The target is the filamentation induced by cAMP protein Fic, from Betaproteobacteria.

Target sequence: MLAKAGFWQRWAGTPMNARQIKLLNRLLDGFAGQLTSGKWAAIAKCSSDTALRDIHELLQRGVLVKRDAGGRSTSYALASPTSGLEVP

Starting nanobody, numbered sequentially along the chain: QVQLQESGGGLVQPGGSLRLSCAASGSPISTYAMGWYRQDPGKGRELVALIDTDGEAYYAGSVKGRFTISRDNAKNTVYLEMSSLKPEDTAVYYCNAEYDAYPYGYENFWGQGTQVTVSS

Predicted complex (target, then binder):
Amino acid sequence: MLAKAGFWQRWAGTPMNARQIKLLNRLLDGFAGQLTSGKWAAIAKCSSDTALRDIHELLQRGVLVKRDAGGRSTSYALASPTSGLEVP
Amino acid sequence: QVQLQESGGGLVQPGGSLRLSCAASGSPISTYAMGWYRQDPGKGRELVALIDTDGEAYYAGSVKGRFTISRDNAKNTVYLEMSSLKPEDTAVYYCNAEYDAYPYGYENFWGQGTQVTVSS
Repeated sequence: MLAKAGFWQRWAGTPMNARQIKLLNRLLDGFAGQLTSGKWAAIAKCSSDTALRDIHELLQRGVLVKRDAGGRSTSYALASPTSGLEVP
Repeated sequence: QVQLQESGGGLVQPGGSLRLSCAASGSPISTYAMGWYRQDPGKGRELVALIDTDGEAYYAGSVKGRFTISRDNAKNTVYLEMSSLKPEDTAVYYCNAEYDAYPYGYENFWGQGTQVTVSS
């Protein structure tokens, strides 16, 4: 479970821009659908290129993970604290 | 289980308007992100408009200012108001209902599609 306060505590040392912070808060507040780059661009009101850069940075830092495309655009999700290696 | 049925497609001239409807049955749409996508032959489905459970609407850049998505949870229906239509808007339009509880589950439902043709 990714509670909002716990999420930001986990990622407190990770640099992020205002678009990334706003969108991650949107996801944490209960975004119901899968996040794709198209949805990111629409929500953040930015270009497709900007959306892909924002996403790539968060993927590299492990804040987001890629999901199966399912025959459509690649989608992304918040990394689960229990989805892999958990360090106590 | 949600079943979605689109209606309102057709043939229009450039500059024309259409209103698409998506009637849902089986479950209330109140818990789902609802969206309209479109698809050209040989391509994937492209997001047109999205409206989340809180009523916030988001649009692809290509339709900004011309299309409006809305939801009526009481009628279990989603709408797409399309104006200033261009030939490039020609596509099959699909309604989508989505709920992603990653990693625990994912619900994703599509309608059958309705053809919109904007003749030049």

Every structure and every effect on binding described here is a computed prediction, and none has been measured.

## Round 1: Tyr99

With glutamate in place of Tyr99, in the binder's CDR3, the design ranks about level with the starting sequence, which remains the incumbent. The tyrosine only grazes Ala32 in a target loop, and the glutamate does the same. Trading an aromatic ring for a negative charge is a substantial chemical change, so the position seems to ask little of its side chain.

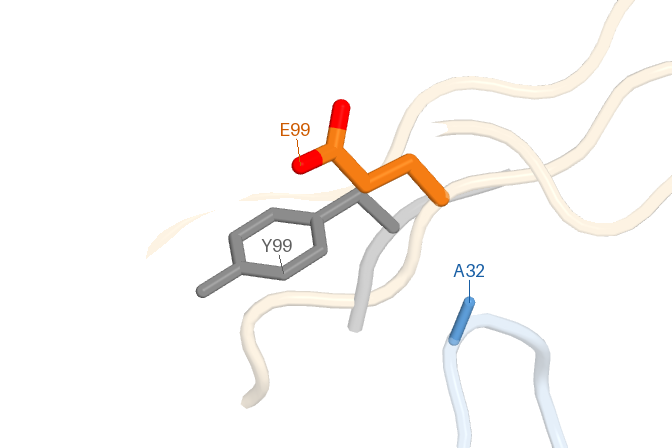
Glutamate (orange) in place of Tyr99 (gray), with the target's Ala32 in blue. Each close-up shows one of several predicted models, with close polar atoms joined by dashes; only those that persist from model to model count as bonds in the text.

## Round 2: Tyr58

Valine in place of Tyr58, in CDR2, brings a predicted loss and is dropped. The tyrosine hydrogen-bonds to the target's Arg26 and rests against Ala42 and Ile43, all helical residues. Valine is much shorter and has no polar group, so it probably can neither span this surface nor engage the arginine. The variant cannot be placed reliably on the target, which leaves its own contacts unknown.

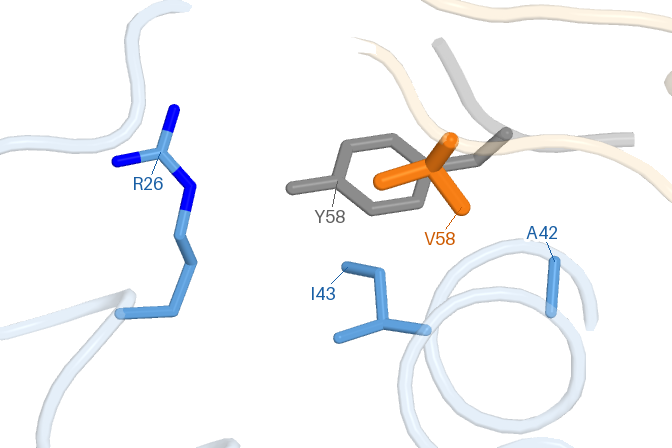
Valine in place of Tyr58, shown with the target's Arg26, Ala42 and Ile43.

## Round 3: Asp100

Leucine in place of Asp100, in CDR3, ranks far worse, and the incumbent stands. The aspartate forms a salt bridge with Arg67 on a target strand and lies against Gly33 and Gln34, while its backbone hydrogen-bonds to that of Ala32. No dependable binding mode emerges for the variant. Leucine could in principle keep the backbone bond, so the likelier cause is the removal of the carboxylate that pairs with Arg67.

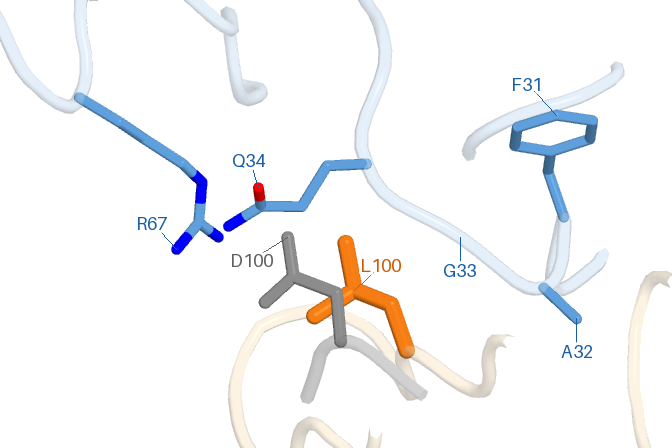
Leucine in place of Asp100, beside the target's Ala32, Gly33, Gln34 and Arg67.

## Round 4: Ala101

Arginine in place of Ala101, also in CDR3, gives a predicted gain, and this variant becomes the incumbent. Neither residue makes a persistent contact with the target, so the contacts do not explain the result. An effect on the shape or overall charge of the loop is possible but unestablished.

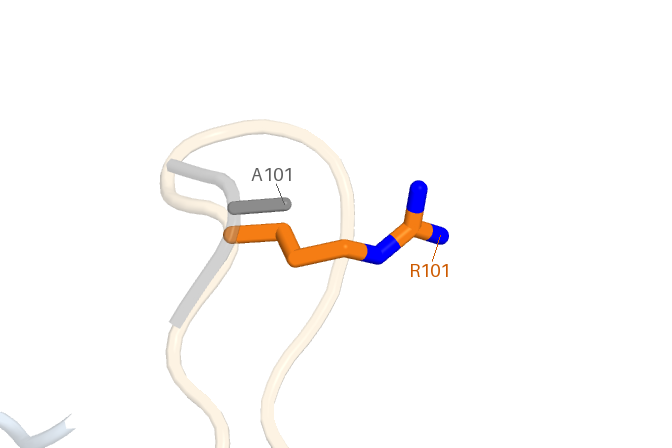
Arginine in place of Ala101, with no target residue near enough to be drawn.

## Round 5: Glu98

A large predicted loss follows from leucine in place of Glu98, and the mutation is discarded. This CDR3 glutamate lies against the target's Gly33, hydrogen-bonds to the backbone of Gln34 and forms a salt bridge with the helical Lys39. Leucine offers neither a hydrogen-bond acceptor on its side chain nor a charge. Leaving those polar target groups without a partner may be why the variant finds no convincing position.

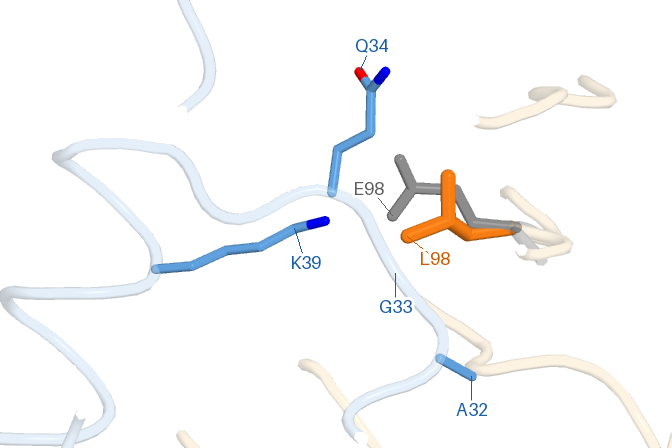
Leucine in place of Glu98, laid onto the earlier design's pose, with the target's Gly33, Gln34 and Lys39.

## Round 6: Tyr102

The design with leucine in place of Tyr102 ranks worse and is not kept. The binder's tyrosine extends from CDR3 onto the target's strands, where it sits against Arg67 and Ala77. Leucine retains only a glancing contact with Arg67. A broad aromatic ring can lie along an arginine side chain while covering a small neighbour, and the shorter, branched leucine apparently falls short of this.

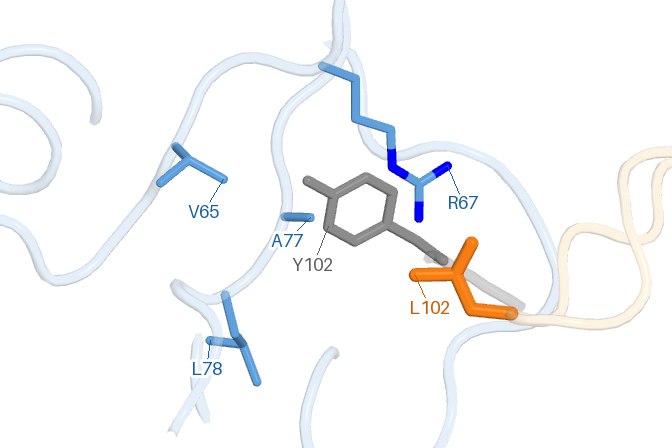
Leucine in place of Tyr102, shown with the target's Val65, Arg67 and Ala77.

## Round 7: Tyr106

Lysine in place of Tyr106, in CDR3, ranks far below the incumbent and is rejected. The tyrosine lies against the target's Gln34, whereas the variant has no trustworthy placement. A flexible, charged chain is a poor substitute for a flat ring, and the missing ring may account for the loss. Its size, however, is more than this modest contact would suggest.

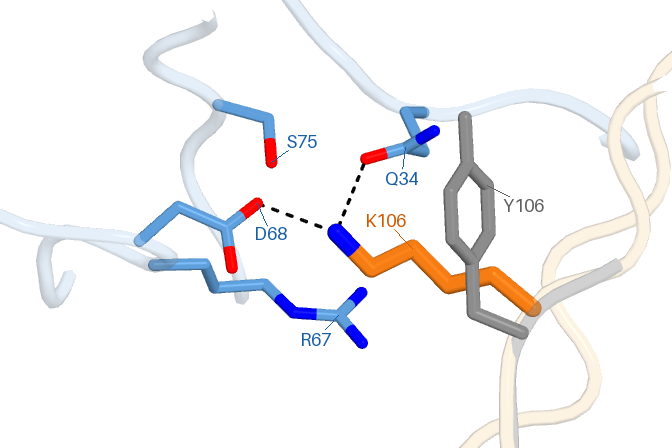
Lysine in place of Tyr106, near the target's Gln34 and Arg67.

## Round 8: Glu98

Histidine in place of Glu98 produces a large predicted loss, so glutamate stays. The geometry of the variant complex is uncertain. Histidine can form hydrogen bonds, but it is bulky and lacks the negative charge that complements the target's Lys39. Taken with the leucine result, this suggests that polarity alone is insufficient and that the site by the Gln34 backbone favors a carboxylate.

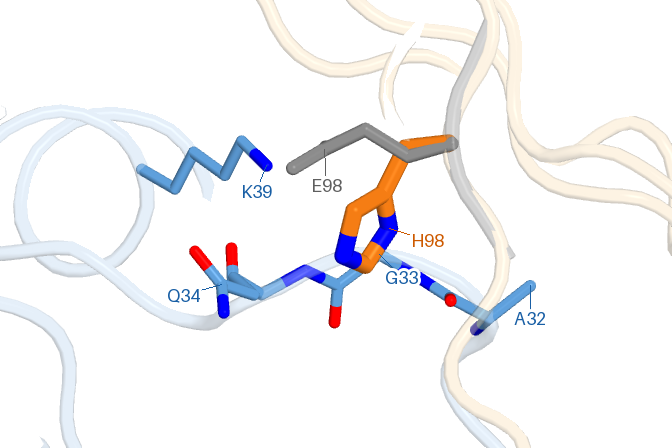
Histidine in place of Glu98, overlaid on the earlier design's pose, with the target's Gly33, Gln34 and Lys39.

## Round 9: Asn108

With tyrosine in place of Asn108, late in CDR3, the design ranks worse, and the incumbent is retained. The asparagine has no lasting contact with the target, and the tyrosine merely brushes the target's Arg72. The added bulk thus buys almost no interface, though the contacts give no clear reason why it should do harm.

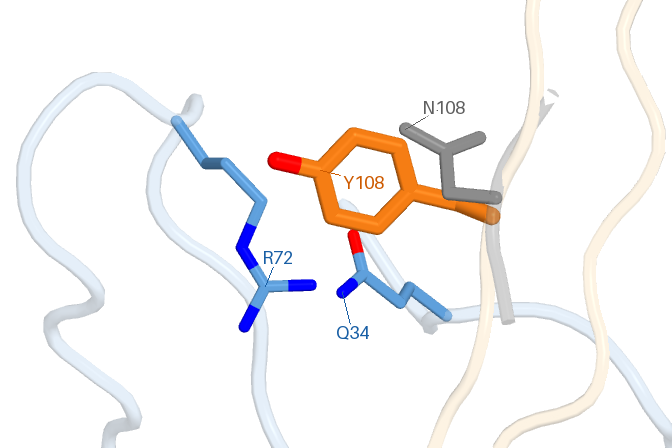
Tyrosine in place of Asn108, with the target's Gln34 and Arg72.

## Round 10: Tyr106

Leucine in place of Tyr106 ranks far worse and is set aside. Again the ring that meets the target's Gln34 is gone, and the binder cannot be positioned with confidence. Since a neutral, hydrophobic residue fares as poorly as lysine, the lysine's charge cannot be the whole explanation. Both results point to the tyrosine itself, perhaps because its ring covers Gln34 and also supports the fold of CDR3.

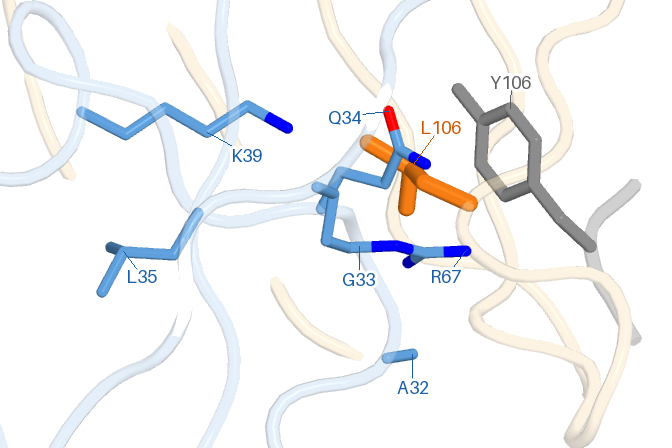
Leucine in place of Tyr106, laid onto the earlier design's pose, with the target's Ala32 to Leu35, Lys39 and Arg67.

## Round 11: Thr53 and Pro103

This round combines methionine in place of Thr53, in CDR2, with asparagine in place of Pro103, in CDR3. The pair brings a large predicted loss, and neither mutation is kept. The threonine only skims the target's Ala32, the proline has no consistent target contact, and the variant's placement is unreliable. The contacts therefore explain little. Methionine might crowd the target loop, or removing proline might loosen CDR3, but the two effects cannot be separated here.

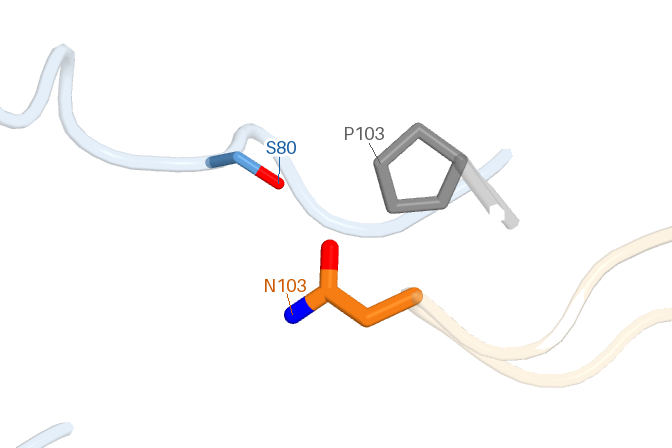
Asparagine in place of Pro103, overlaid on the earlier design's pose, with the target's Ser80.

## Round 12: Leu50 and Glu98

Phenylalanine in place of Leu50, in CDR2, is tested together with aspartate in place of Glu98. The variant ranks better and becomes the incumbent, carrying both mutations alongside Arg101.

Phe50 keeps the leucine's contacts with the target's Phe31 and Lys39 and also reaches Ile43, as suits a larger ring on a largely nonpolar patch. Asp98 preserves the salt bridge with Lys39, the contact with Gly33 and the hydrogen bond to the Gln34 backbone. It also fits against Gln34 and forms a further hydrogen bond with it.

Elsewhere, the binder's Tyr99 settles against Ala32 and the backbone of its Gly105 bonds to Arg67. The binder's Ala33 loses contact with the target's Ala32, and its Asp52 with Phe31. A closer overall fit is a plausible source of the gain, but neither mutation can be credited alone.

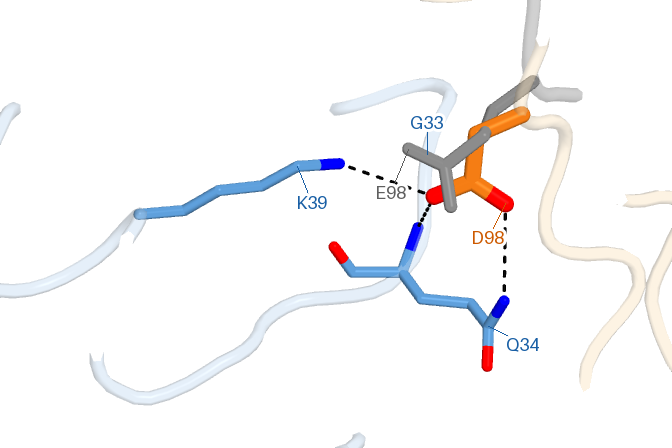
Aspartate in place of Glu98, shown with the target's Gly33, Gln34 and Lys39.

## Round 13: Asp98

Leucine in place of Asp98 ranks far worse than the new incumbent and is discarded. Leucine resembles aspartate in outline, but its side chain cannot hydrogen-bond to the target's Gln34 or pair with Lys39, and no credible complex is predicted. The result repeats that of leucine in the earlier background, which suggests that matching the shape without the chemistry is inadequate.

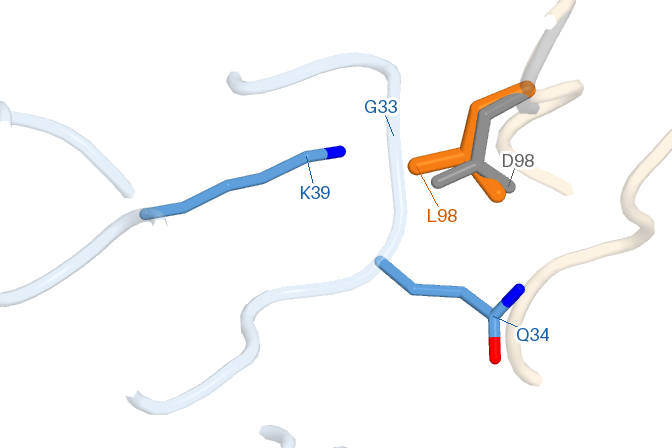
Leucine in place of Asp98, laid onto the earlier design's pose, with the target's Gly33, Gln34 and Lys39.

## Round 14: Asp98

For valine in place of Asp98, the outcome is a large predicted loss, and aspartate is retained. The variant's binding mode is again unresolved. Because valine is compact, excess bulk is unlikely to be the common fault at this position. What valine, leucine and histidine all lack is the carboxylate with which glutamate and aspartate engage the target's Lys39 and Gln34.

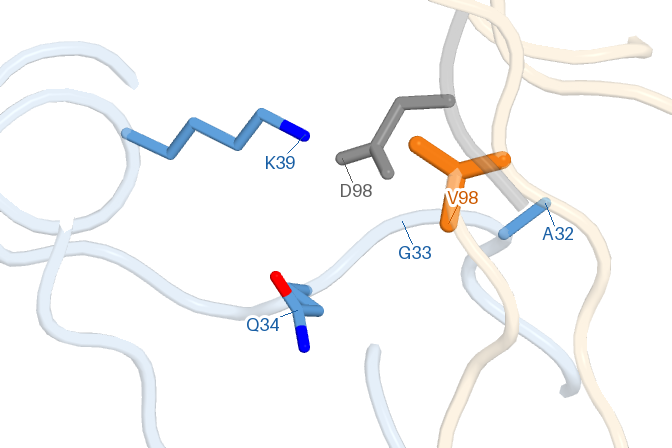
Valine in place of Asp98, beside the target's Gly33, Gln34 and Lys39.

## Round 15: Asp52

Glutamate in place of Asp52, in CDR2, yields a predicted gain and is carried forward in a new incumbent. The aspartate forms a salt bridge with the target's Arg26 and a hydrogen bond to the backbone of Ala32. Glutamate gives up the salt bridge but lies against Arg26, Phe31 and Ala32, and bonds to the backbone of both Ala32 and Gly33. The neighbouring binder residue Thr53 also comes to rest on Ala32.

The extra methylene appears to let the carboxylate reach further along the target loop. Losing the ion pair may be affordable because the binder's Asp54 still pairs with Arg26.

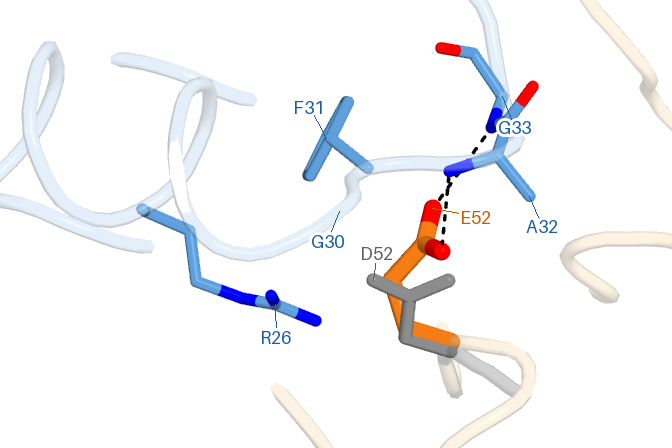
Glutamate in place of Asp52, with the target's Arg26, Phe31, Ala32 and Gly33.

## Round 16: Tyr99

Arginine in place of Tyr99 leaves the ranking essentially unchanged, and the incumbent keeps its tyrosine. The ring by now rests against the target's Ala32, while arginine makes only faint contact with Ala32 and Gly33. Glutamate was similarly neutral in the starting design, so this position appears to tolerate either charge and to gain little from the ring.

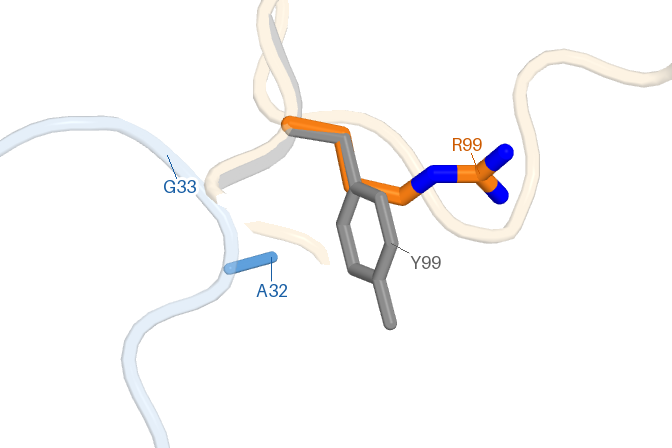
Arginine in place of Tyr99, near the target's Ala32 and Gly33.

## Round 17: Pro103

With arginine in place of Pro103, there is no clear predicted gain or loss, and the mutation is not adopted. The proline makes no sustained target contact, and the arginine just grazes the target's Glu86. The adjacent binder residue Tyr102 gains a backbone hydrogen bond to Arg67 but ceases to lie against Val65 and Arg67, changes that may offset each other. Proline is evidently replaceable in this background, although that does not establish which mutation caused the loss in round 11.

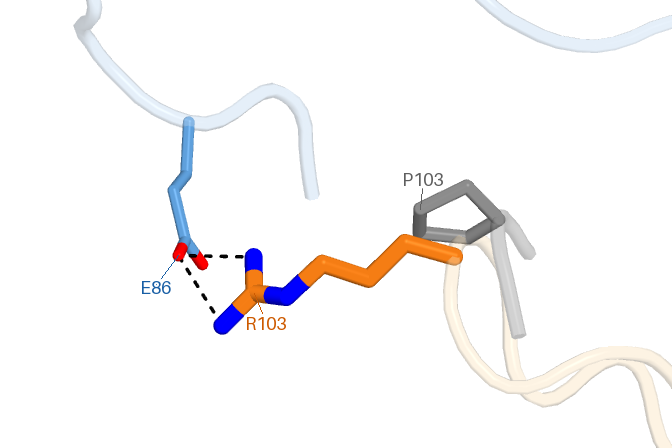
Arginine in place of Pro103, shown with the target's Glu86.

## The resulting design

The best design overall is the incumbent from round 15, with phenylalanine in place of Leu50, glutamate in place of Asp52, aspartate in place of Glu98 and arginine in place of Ala101. It ranks far better than the starting nanobody, and its interface is predicted with confidence.

Final sequence: QVQLQESGGGLVQPGGSLRLSCAASGSPISTYAMGWYRQDPGKGRELVAFIETDGEAYYAGSVKGRFTISRDNAKNTVYLEMSSLKPEDTAVYYCNADYDRYPYGYENFWGQGTQVTVSS

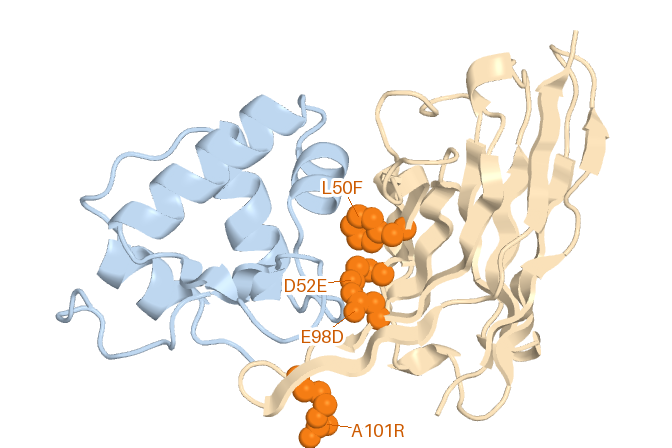
The whole final complex, with the target in pale blue, the binder in pale orange and the side chains that differ from the start as orange spheres.

## What the target asks of a binder

The predictions favor a binder that holds the target loop from Phe31 to Gln34 with hydrogen bonds and meets the surrounding basic residues with acidic ones. Binder position 98 calls for a carboxylate facing Lys39 and Gln34, and position 100 for an aspartate paired with Arg67. At position 52, glutamate is preferred to aspartate, probably for its reach along the loop backbone. Asp54 pairs with Arg26, although its contribution is untested.

Aromatic residues supply much of the remaining interface. Tyrosine is favored at position 58 against Arg26 and Ile43, at 102 over the strand residues Val65, Arg67 and Ala77, and at 106 against Gln34. Phe50 covers Phe31, Lys39 and Ile43, though its predicted benefit is seen only together with Asp98. Arg101 is favored for reasons the contacts do not reveal, while position 99 accepts either charge and position 103 accepts arginine.

The changes to avoid are those that remove the acids at 98 or 100, or exchange the tyrosines at 58, 102 and 106 for non-aromatic side chains. Tyrosine at 108 and the pairing of methionine at 53 with asparagine at 103 are also disfavored. In these predictions, a hydrophobic side chain is no substitute for an acid that matches the target's charges and backbone.